Recognition of a thiol:disulfide interchange protein by a minibinder

A site built from both an exposed strand and neighbouring helices poses a mixed chemical problem. A partner has to satisfy backbone hydrogen bonds, cover aromatic and aliphatic side chains, and accommodate the charges around them. Here the site belongs to a thiol:disulfide interchange protein from Planctomycetota, and the partner is a 64-residue minibinder.

Target sequence: MLRFAALMIFAFLDGSSSTAPAVTSSKEQPLPYEVAYKKAQDEKKPLVVLVGADWCAACKSMKSNTIVPMSQSGQLKEVIYTQVDKDAQPELASQVMQGNTLPQIVVFCQDDKGWKRFSLTGMQTERRVKELIGKAIEILPKRR

Starting binder: EITAEELKAYAKSYQRKTRKIIKKGADGEPPYTIYEEEVYPKKNAIPGIPLPELALLLAKLKKQ

Modelled complex:
């Protein structure tokens, strides 16, 4: 009597889905404010600041629906972009902001007369931010 | 290198002019507001602190 014990057990154990440490969400982090303003000064470019907070859904929407598309389309190449978190840096946010509305886009630029700060409060479209950046670039001194 | 006292004096040495600019929206969009602040040194002010740097320095001063 023949006995067959052909049992192939391929146990596909795929229970180790350790994904948390592999998240590199910081690979495209904006420059810290202090680094950004020095770079903007050195390159003679406007400084664009997004003021927000982690609890602010509109701030997250502003990043994903306005800032990221502008960056990907090259519309931020003539500026230095940074972010300020109102909870992490409340004193800095206070000095940068116009009022307390989040999200807020703040653009610093210098003309031949002095410094200007422009603010857009609340959720803003790509077009409005682009127009403000264009205004800031036109104001810059003619030398780089 | 700048002291707190020098920083406070520097901040007071500037004229600040703030205004609202109402912009017409694109087709079908409502008008929106840009807030503009112009900052100029007063006579004999210490030149050269960029406004974004001044914001950081003043923020550091208030963290004490």
């Amino acid at each position: 009597m023949l006995r067959f014990a052909a049992l192939m057990i391929f146990a596909f154990l795929d229970g180790s889905s350790s994904t948390a440490p592999a998240v590199t969400s910081s690979k495209e982090q904006p420059l810290p404010y202090e680094v950004a303003y020095k770079k903007a000064q050195d390159e003679k470019k406007p400084l664009v600041v997004l003021v927000g907070a982690d609890w602010c859904a509109a701030c997250k929407s502003m990043k994903s629906n306005t800032i990221v598309p502008m960056s990907q389309s090259g519309q931020l190449k003539e500026v230095i972009y940074t972010q300020v978190d109102k909870d992490a840096q409340p004193e800095l946010a206070s000095q940068v902001m116009q009022g307390n509305t989040l999200p807020q886009i703040v653009v610093f630029c210098q003309d031949d007369k002095g410094w200007k700060r422009f603010s857009l409060t609340g959720m803003q479209t790509e077009r409005r931010v682009k127009e403000l950046i264009g205004k800031a670039i036109e104001i810059l001194p003619k030398r780089r | 290198e700048i002291t707190a006292e020098e920083l406070k004096a520097y901040a007071k040495s500037y004229q600040r002019k703030t205004r609202k600019i109402i912009k017409k929206g694109a087709d079908g969009e409502p008008p929106y507001t840009i807030y503009e602040e112009e900052v100029y040194p007063k006579k004999n002010a210490i030149p050269g602190i960029p406004l974004p740097e001044l914001a950081l320095l003043l923020a550091k001063l208030k963290k004490q």

The binder's second strand pairs with the target strand at Trp115, Arg117 and Ser119, while its second helix lies across target Tyr37, Leu92 and Phe108. All structures here are computed, and every outcome is an assessment of the modelled interface, not a measurement. Each candidate is made from the working design, the best so far, and compared with it.

The first candidate carries Ala59Asn, in the second helix, where alanine rests against target Glu91 and Leu92. The prediction flags a possible loss of affinity, and the starting design stays. Asparagine keeps both contacts and adds a hydrogen bond to the Leu92 backbone, which may not repay the cost of removing water from the amide.

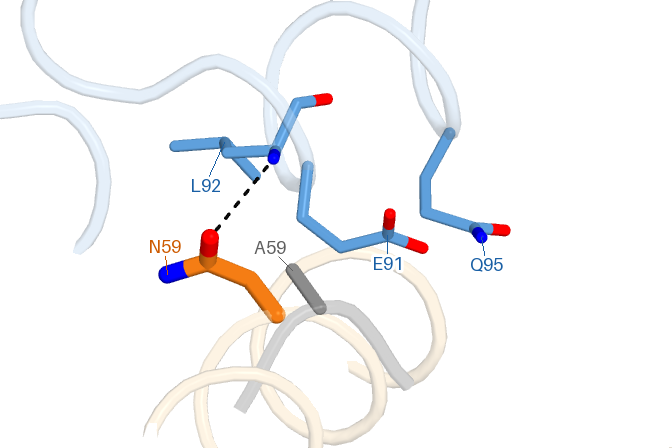
Ala59Asn beside target Glu91, Leu92 and Gln95, with the old side chain in gray, the new one in orange and target residues in blue. In every panel, a dashed line is a polar contact in that particular model; some don't hold up in repeat predictions, and the text doesn't count them.

Glu38Lys reverses the charge of a second-strand residue that lies against target Lys116 and forms a salt bridge with it. Predicted binding improves, and this becomes the working design. The new lysine still touches Lys116, now with like charges close together, and binder Leu56 loses contact with target Tyr37. These contacts do not explain the gain.

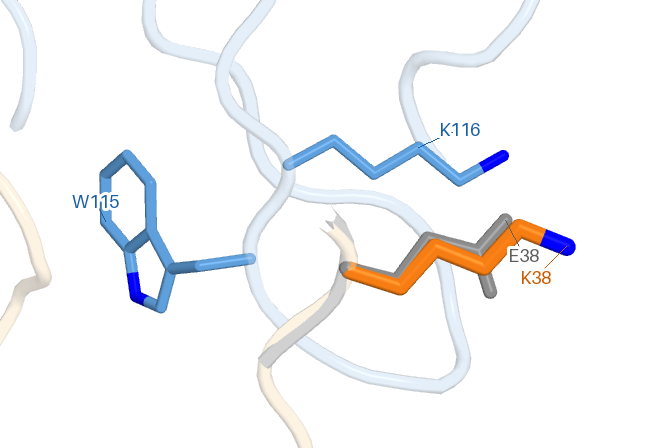
Glu38Lys with target Trp115 and Lys116.

Ala59Asn is next made in this new background, where alanine still touches target Glu91 and Leu92. According to the prediction, it makes the binder much worse at holding the target, and it is dropped. The same hydrogen bond to the Leu92 backbone appears, again suggesting that it cannot compensate for a larger, more polar side chain.

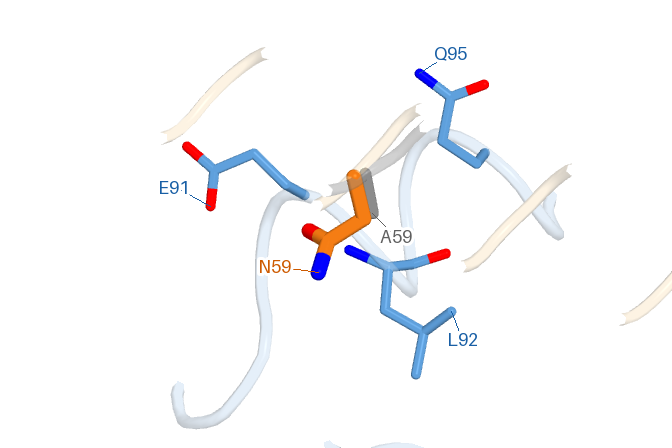
Ala59Asn with target Glu91, Leu92 and Gln95.

Leu58Ile moves the branch point of a second-helix side chain that touches target Gln95. Once it is made, the binder is expected to grip far more tightly, and the mutation is carried forward. Isoleucine meets the same glutamine. Elsewhere, binder Tyr40 gains contacts with target Asp111 and Lys113, including a hydrogen bond to the aspartate, and the charges of binder Lys38 and target Lys116 separate. The benefit may therefore come from a shift in how the binder sits.

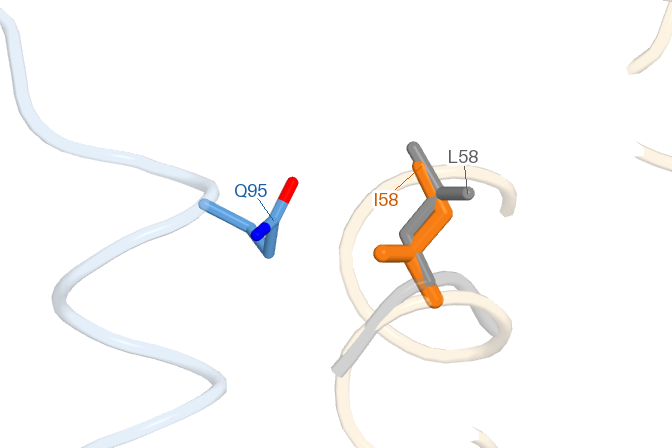
Leu58Ile next to target Gln95.

Tyr35Phe, Pro41Ile and Ala55Pro come together. In the second strand, Tyr35 touches target Gln98 and pairs with the Ser119 backbone, while Pro41 grazes target Lys113. In the helix, Ala55 meets target Gln95. This mutant is predicted to bind far less avidly and is set aside. Phe35 adds contact with target Thr121 and Pro55 with target Val96, while Ile41 has no lasting partner. The backbone bond from binder Val39 to target Trp115 is lost, as are the contacts of binder Glu36 and Lys38 with target Lys116. Proline could distort the helix, but no single mutation can be blamed.

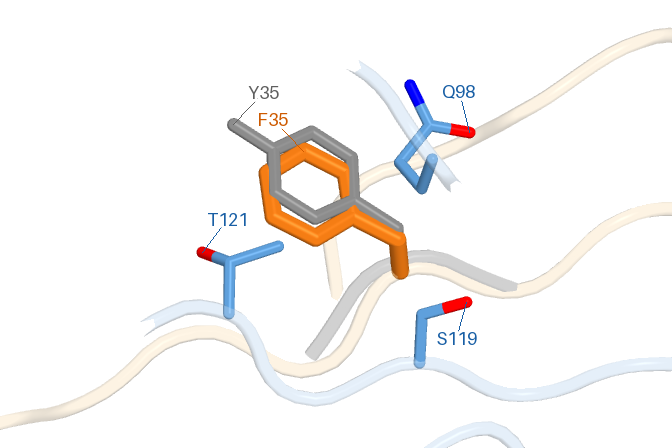
Tyr35Phe among target Gln98, Ser119 and Thr121.

Tyr32Thr replaces a second-strand ring that lies on target Leu120 and Arg128 and hydrogen-bonds to Glu131. The computation points to a possible drop in affinity, so tyrosine stays. Threonine touches and hydrogen-bonds to Arg128 but is apparently too short to reach the other two partners.

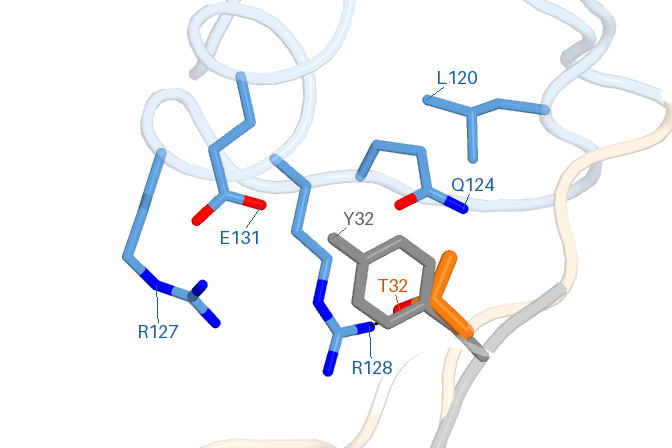
Tyr32Thr with target Leu120, Arg127, Arg128 and Glu131.

Leu51Met alters the start of the second helix, where leucine sits against target Phe108 and Trp115. Modelled binding worsens sharply, and leucine is retained. Methionine keeps both aromatic partners and extends to target Lys116 and Arg117, while binder Arg16 comes near the like charge of Arg117. A flexible chain may fit here less snugly than a branched one, even though it touches more.

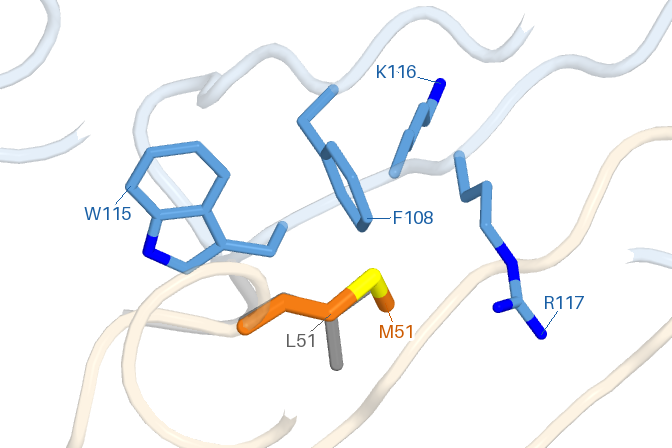
Leu51Met against target Phe108, Trp115, Lys116 and Arg117.

Ala26Met, Glu29Thr and Pro50Ala all fall in binder loops. Ala26 brushes target Arg127, Glu29 forms salt bridges with target Arg127 and Arg128, and Pro50 rests on target Gln41 and Trp115. The prediction makes this candidate much worse at holding the target, and it is discarded. Met26 makes only glancing contacts and Ala50 keeps the proline's partners, but Thr29 loses both bridges, and binder Tyr40 leaves target Asp111 and Lys113. Lost charge pairing is a plausible cause, though it is not tested alone.

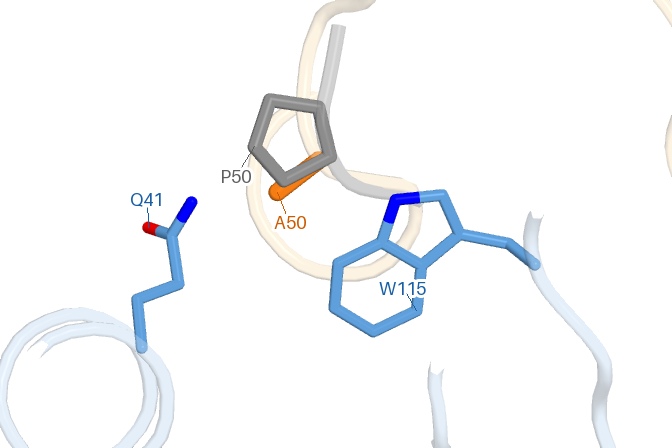
Pro50Ala beside target Gln41 and Trp115.

Glu1Gln, Ile46Leu and Gly48Glu change loop residues that have no persistent contact with the target. With these in place, the binder is expected to grip more tightly, and all three enter the working design. Gln1 and Leu46 remain unengaged, whereas Glu48 hydrogen-bonds to target Gln110 and lies against Trp115. Binder Tyr35 gains target Thr121, although binder Glu36 loses its bridge to target Lys116 and binder Tyr40 parts from target Asp111. The reach of Glu48 may help, but its contribution cannot be separated from the others.

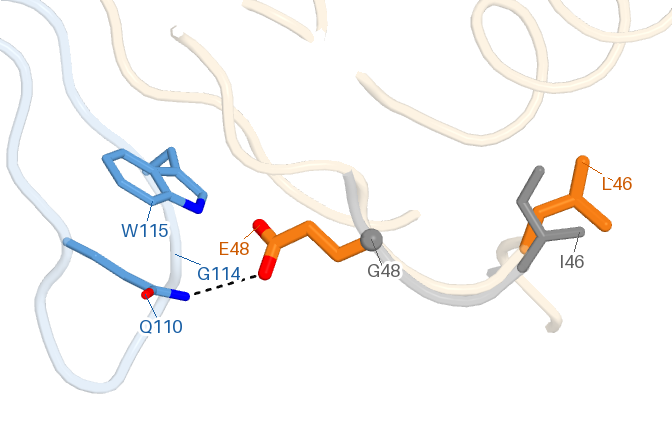
Gly48Glu and Ile46Leu with target Gln110, Gly114 and Trp115.

The next candidate combines Ala26Ile, Glu37Asp and Lys62Glu. Loop residue Ala26 now rests on target Arg127, and helix residue Lys62 skims target Glu91 and Gln95. In the strand, Glu37 engages target Arg117 through backbone pairing, packing and a salt bridge. The mutant is predicted to bind much less avidly and is not kept. Ile26 still meets Arg127. Asp37 preserves the pairing and bridge but loses the packing, and Glu62 presses against the like-charged Glu91. Either the shorter side chain or the repulsion could contribute.

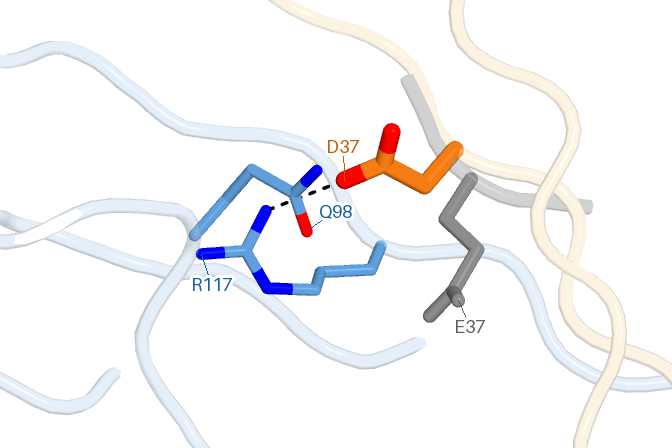
Glu37Asp with target Gln98 and Arg117.

Glu36Lys reverses a second-strand charge that lies against target Phe118. The prediction flags a possible large loss of affinity, and glutamate remains. Lysine keeps the Phe118 contact, while binder Glu48 loses its hydrogen bond to target Gln110. With target Lys116 nearby and a lysine already at binder position 38, further positive charge may be poorly tolerated.

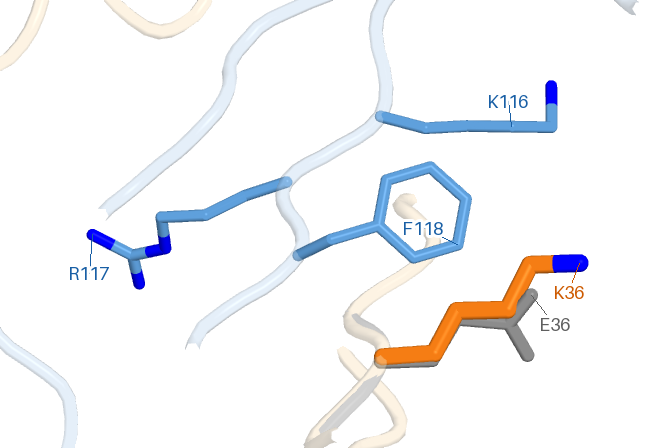
Glu36Lys near target Lys116, Arg117 and Phe118.

Tyr32Asp returns to the ring that spans target Leu120, Arg128 and Glu131. Computed binding worsens greatly, and the working design is unchanged. Aspartate retains packing only with Arg128 and puts a negative charge near Glu131, and the backbone bond between binder Val39 and target Trp115 disappears. Both replacements at this position suggest that the ring matters, with repulsion probably adding a penalty here.

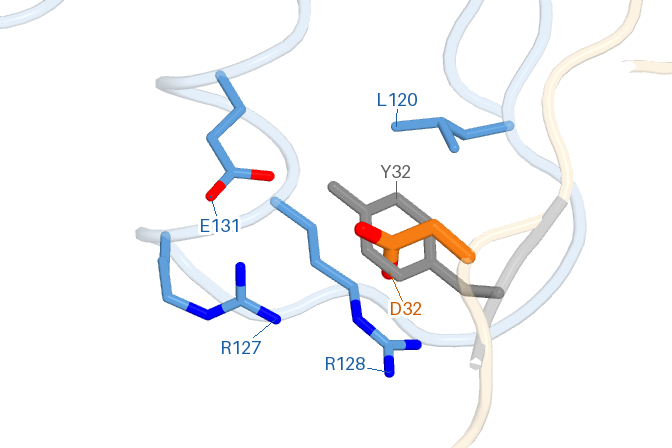
Tyr32Asp with target Leu120, Arg127, Arg128 and Glu131.

Ala59Met lengthens the helix side chain facing target Glu91 and Leu92. According to the prediction, the binder holds the target less well, so alanine stays. Methionine finds no new partner, binder Glu48 rearranges, and binder Val39 loses its backbone bond to target Trp115. Since polar and nonpolar replacements both fare worse, limited room is a reasonable inference.

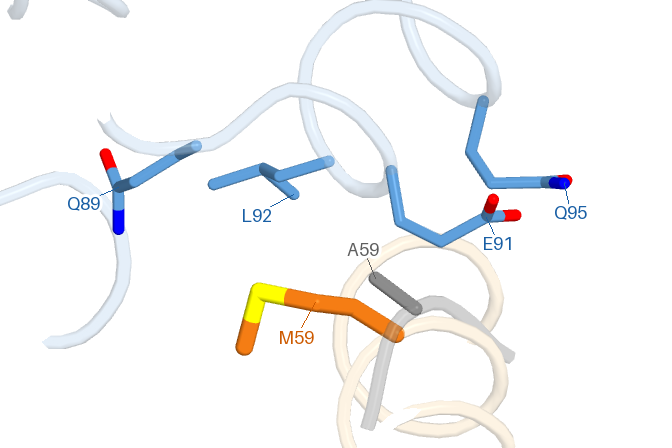
Ala59Met among target Gln89, Glu91, Leu92 and Gln95.

Glu37Tyr replaces the strand glutamate that pairs, packs and forms a salt bridge with target Arg117. The binder is expected to grip about as tightly as before, and the mutation is not adopted. Tyrosine gives up the bridge but keeps the backbone bond and packing. Together with the aspartate candidate, this hints that lying along the arginine matters more than charge, although that candidate carries other mutations.

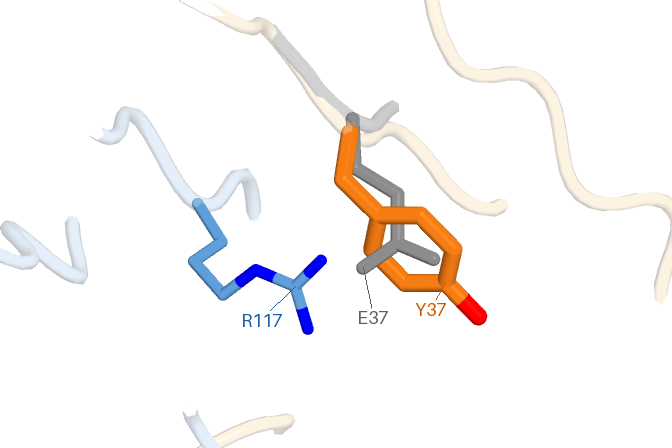
Glu37Tyr alongside target Arg117.

Leu56Gln puts an amide in the second helix where leucine touches target Glu34, Tyr37 and Leu92. The mutant is predicted to bind less avidly, and leucine is kept. Glutamine contacts target Tyr33, Glu34 and Tyr37 and hydrogen-bonds to the last, but leaves Leu92. The polar bond seems a poor exchange for nonpolar contact.

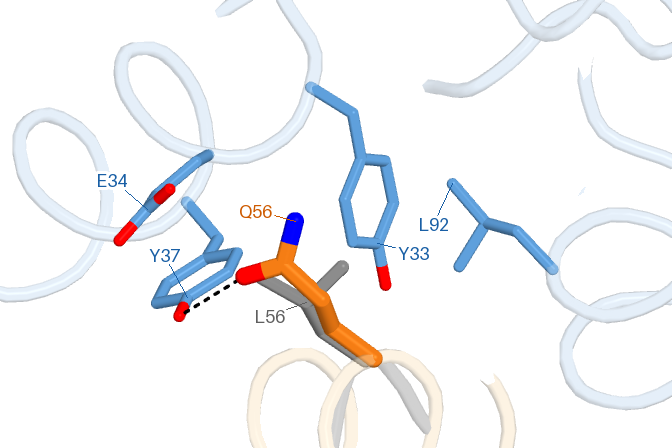
Leu56Gln with target Tyr33, Glu34, Tyr37 and Leu92.

Pro52Asp changes a residue early in the same helix that nestles among target Tyr37, Leu47, Phe108 and Trp115, with its backbone hydrogen-bonded to target Tyr33. The computation signals a possible steep fall in affinity, and proline stays. Of these contacts, aspartate keeps only Tyr37, probably because a carboxylate is costly to bury in a hydrophobic pocket.

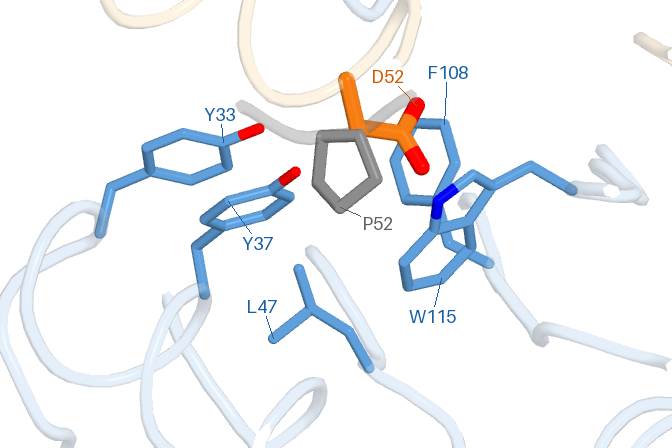
Pro52Asp among target Tyr33, Tyr37, Leu47, Phe108 and Trp115.

The best design overall carries Glu1Gln, Glu38Lys, Ile46Leu, Gly48Glu and Leu58Ile. It is predicted to bind far better than the starting binder, and its interface is modelled with confidence.

Final binder: QITAEELKAYAKSYQRKTRKIIKKGADGEPPYTIYEEKVYPKKNALPEIPLPELALLIAKLKKQ

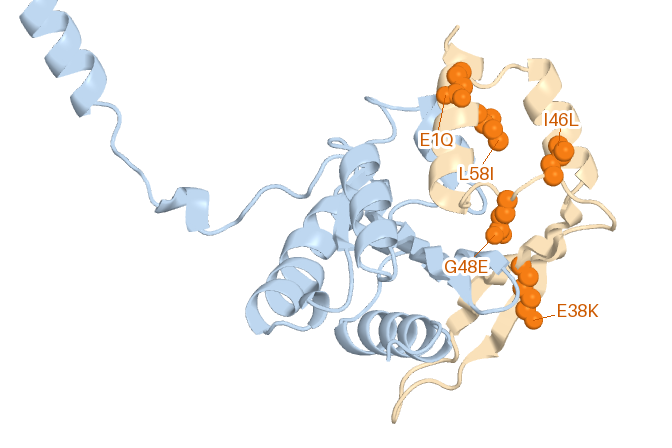
The final complex, with the target in pale blue, the binder in pale orange and side chains that differ from the start as orange spheres.

For this target, the predictions favor a paired strand beside a closely fitted, largely nonpolar helix face. In the binder strand, positions 35, 37 and 39 supply backbone hydrogen bonds, Ile34 covers target Phe118, Leu120 and Leu132, and position 32 prefers tyrosine to short polar residues. Charge preferences are local: glutamate is favored over lysine at 36, the reverse holds at 38, and 37 accepts glutamate or tyrosine. Binder loop glutamates at 29 and 48 appear useful, though the evidence comes from combined mutations.

In the binder helix, the predictions favor leucine at 51 and proline at 52 against the target's aromatic residues, leucine at 56, isoleucine at 58 and a small alanine at 59. They argue against a carboxylate at 52, an amide at 56 and added bulk at 59, and against assuming that an extra hydrogen bond or a longer reach makes up for a poorer fit.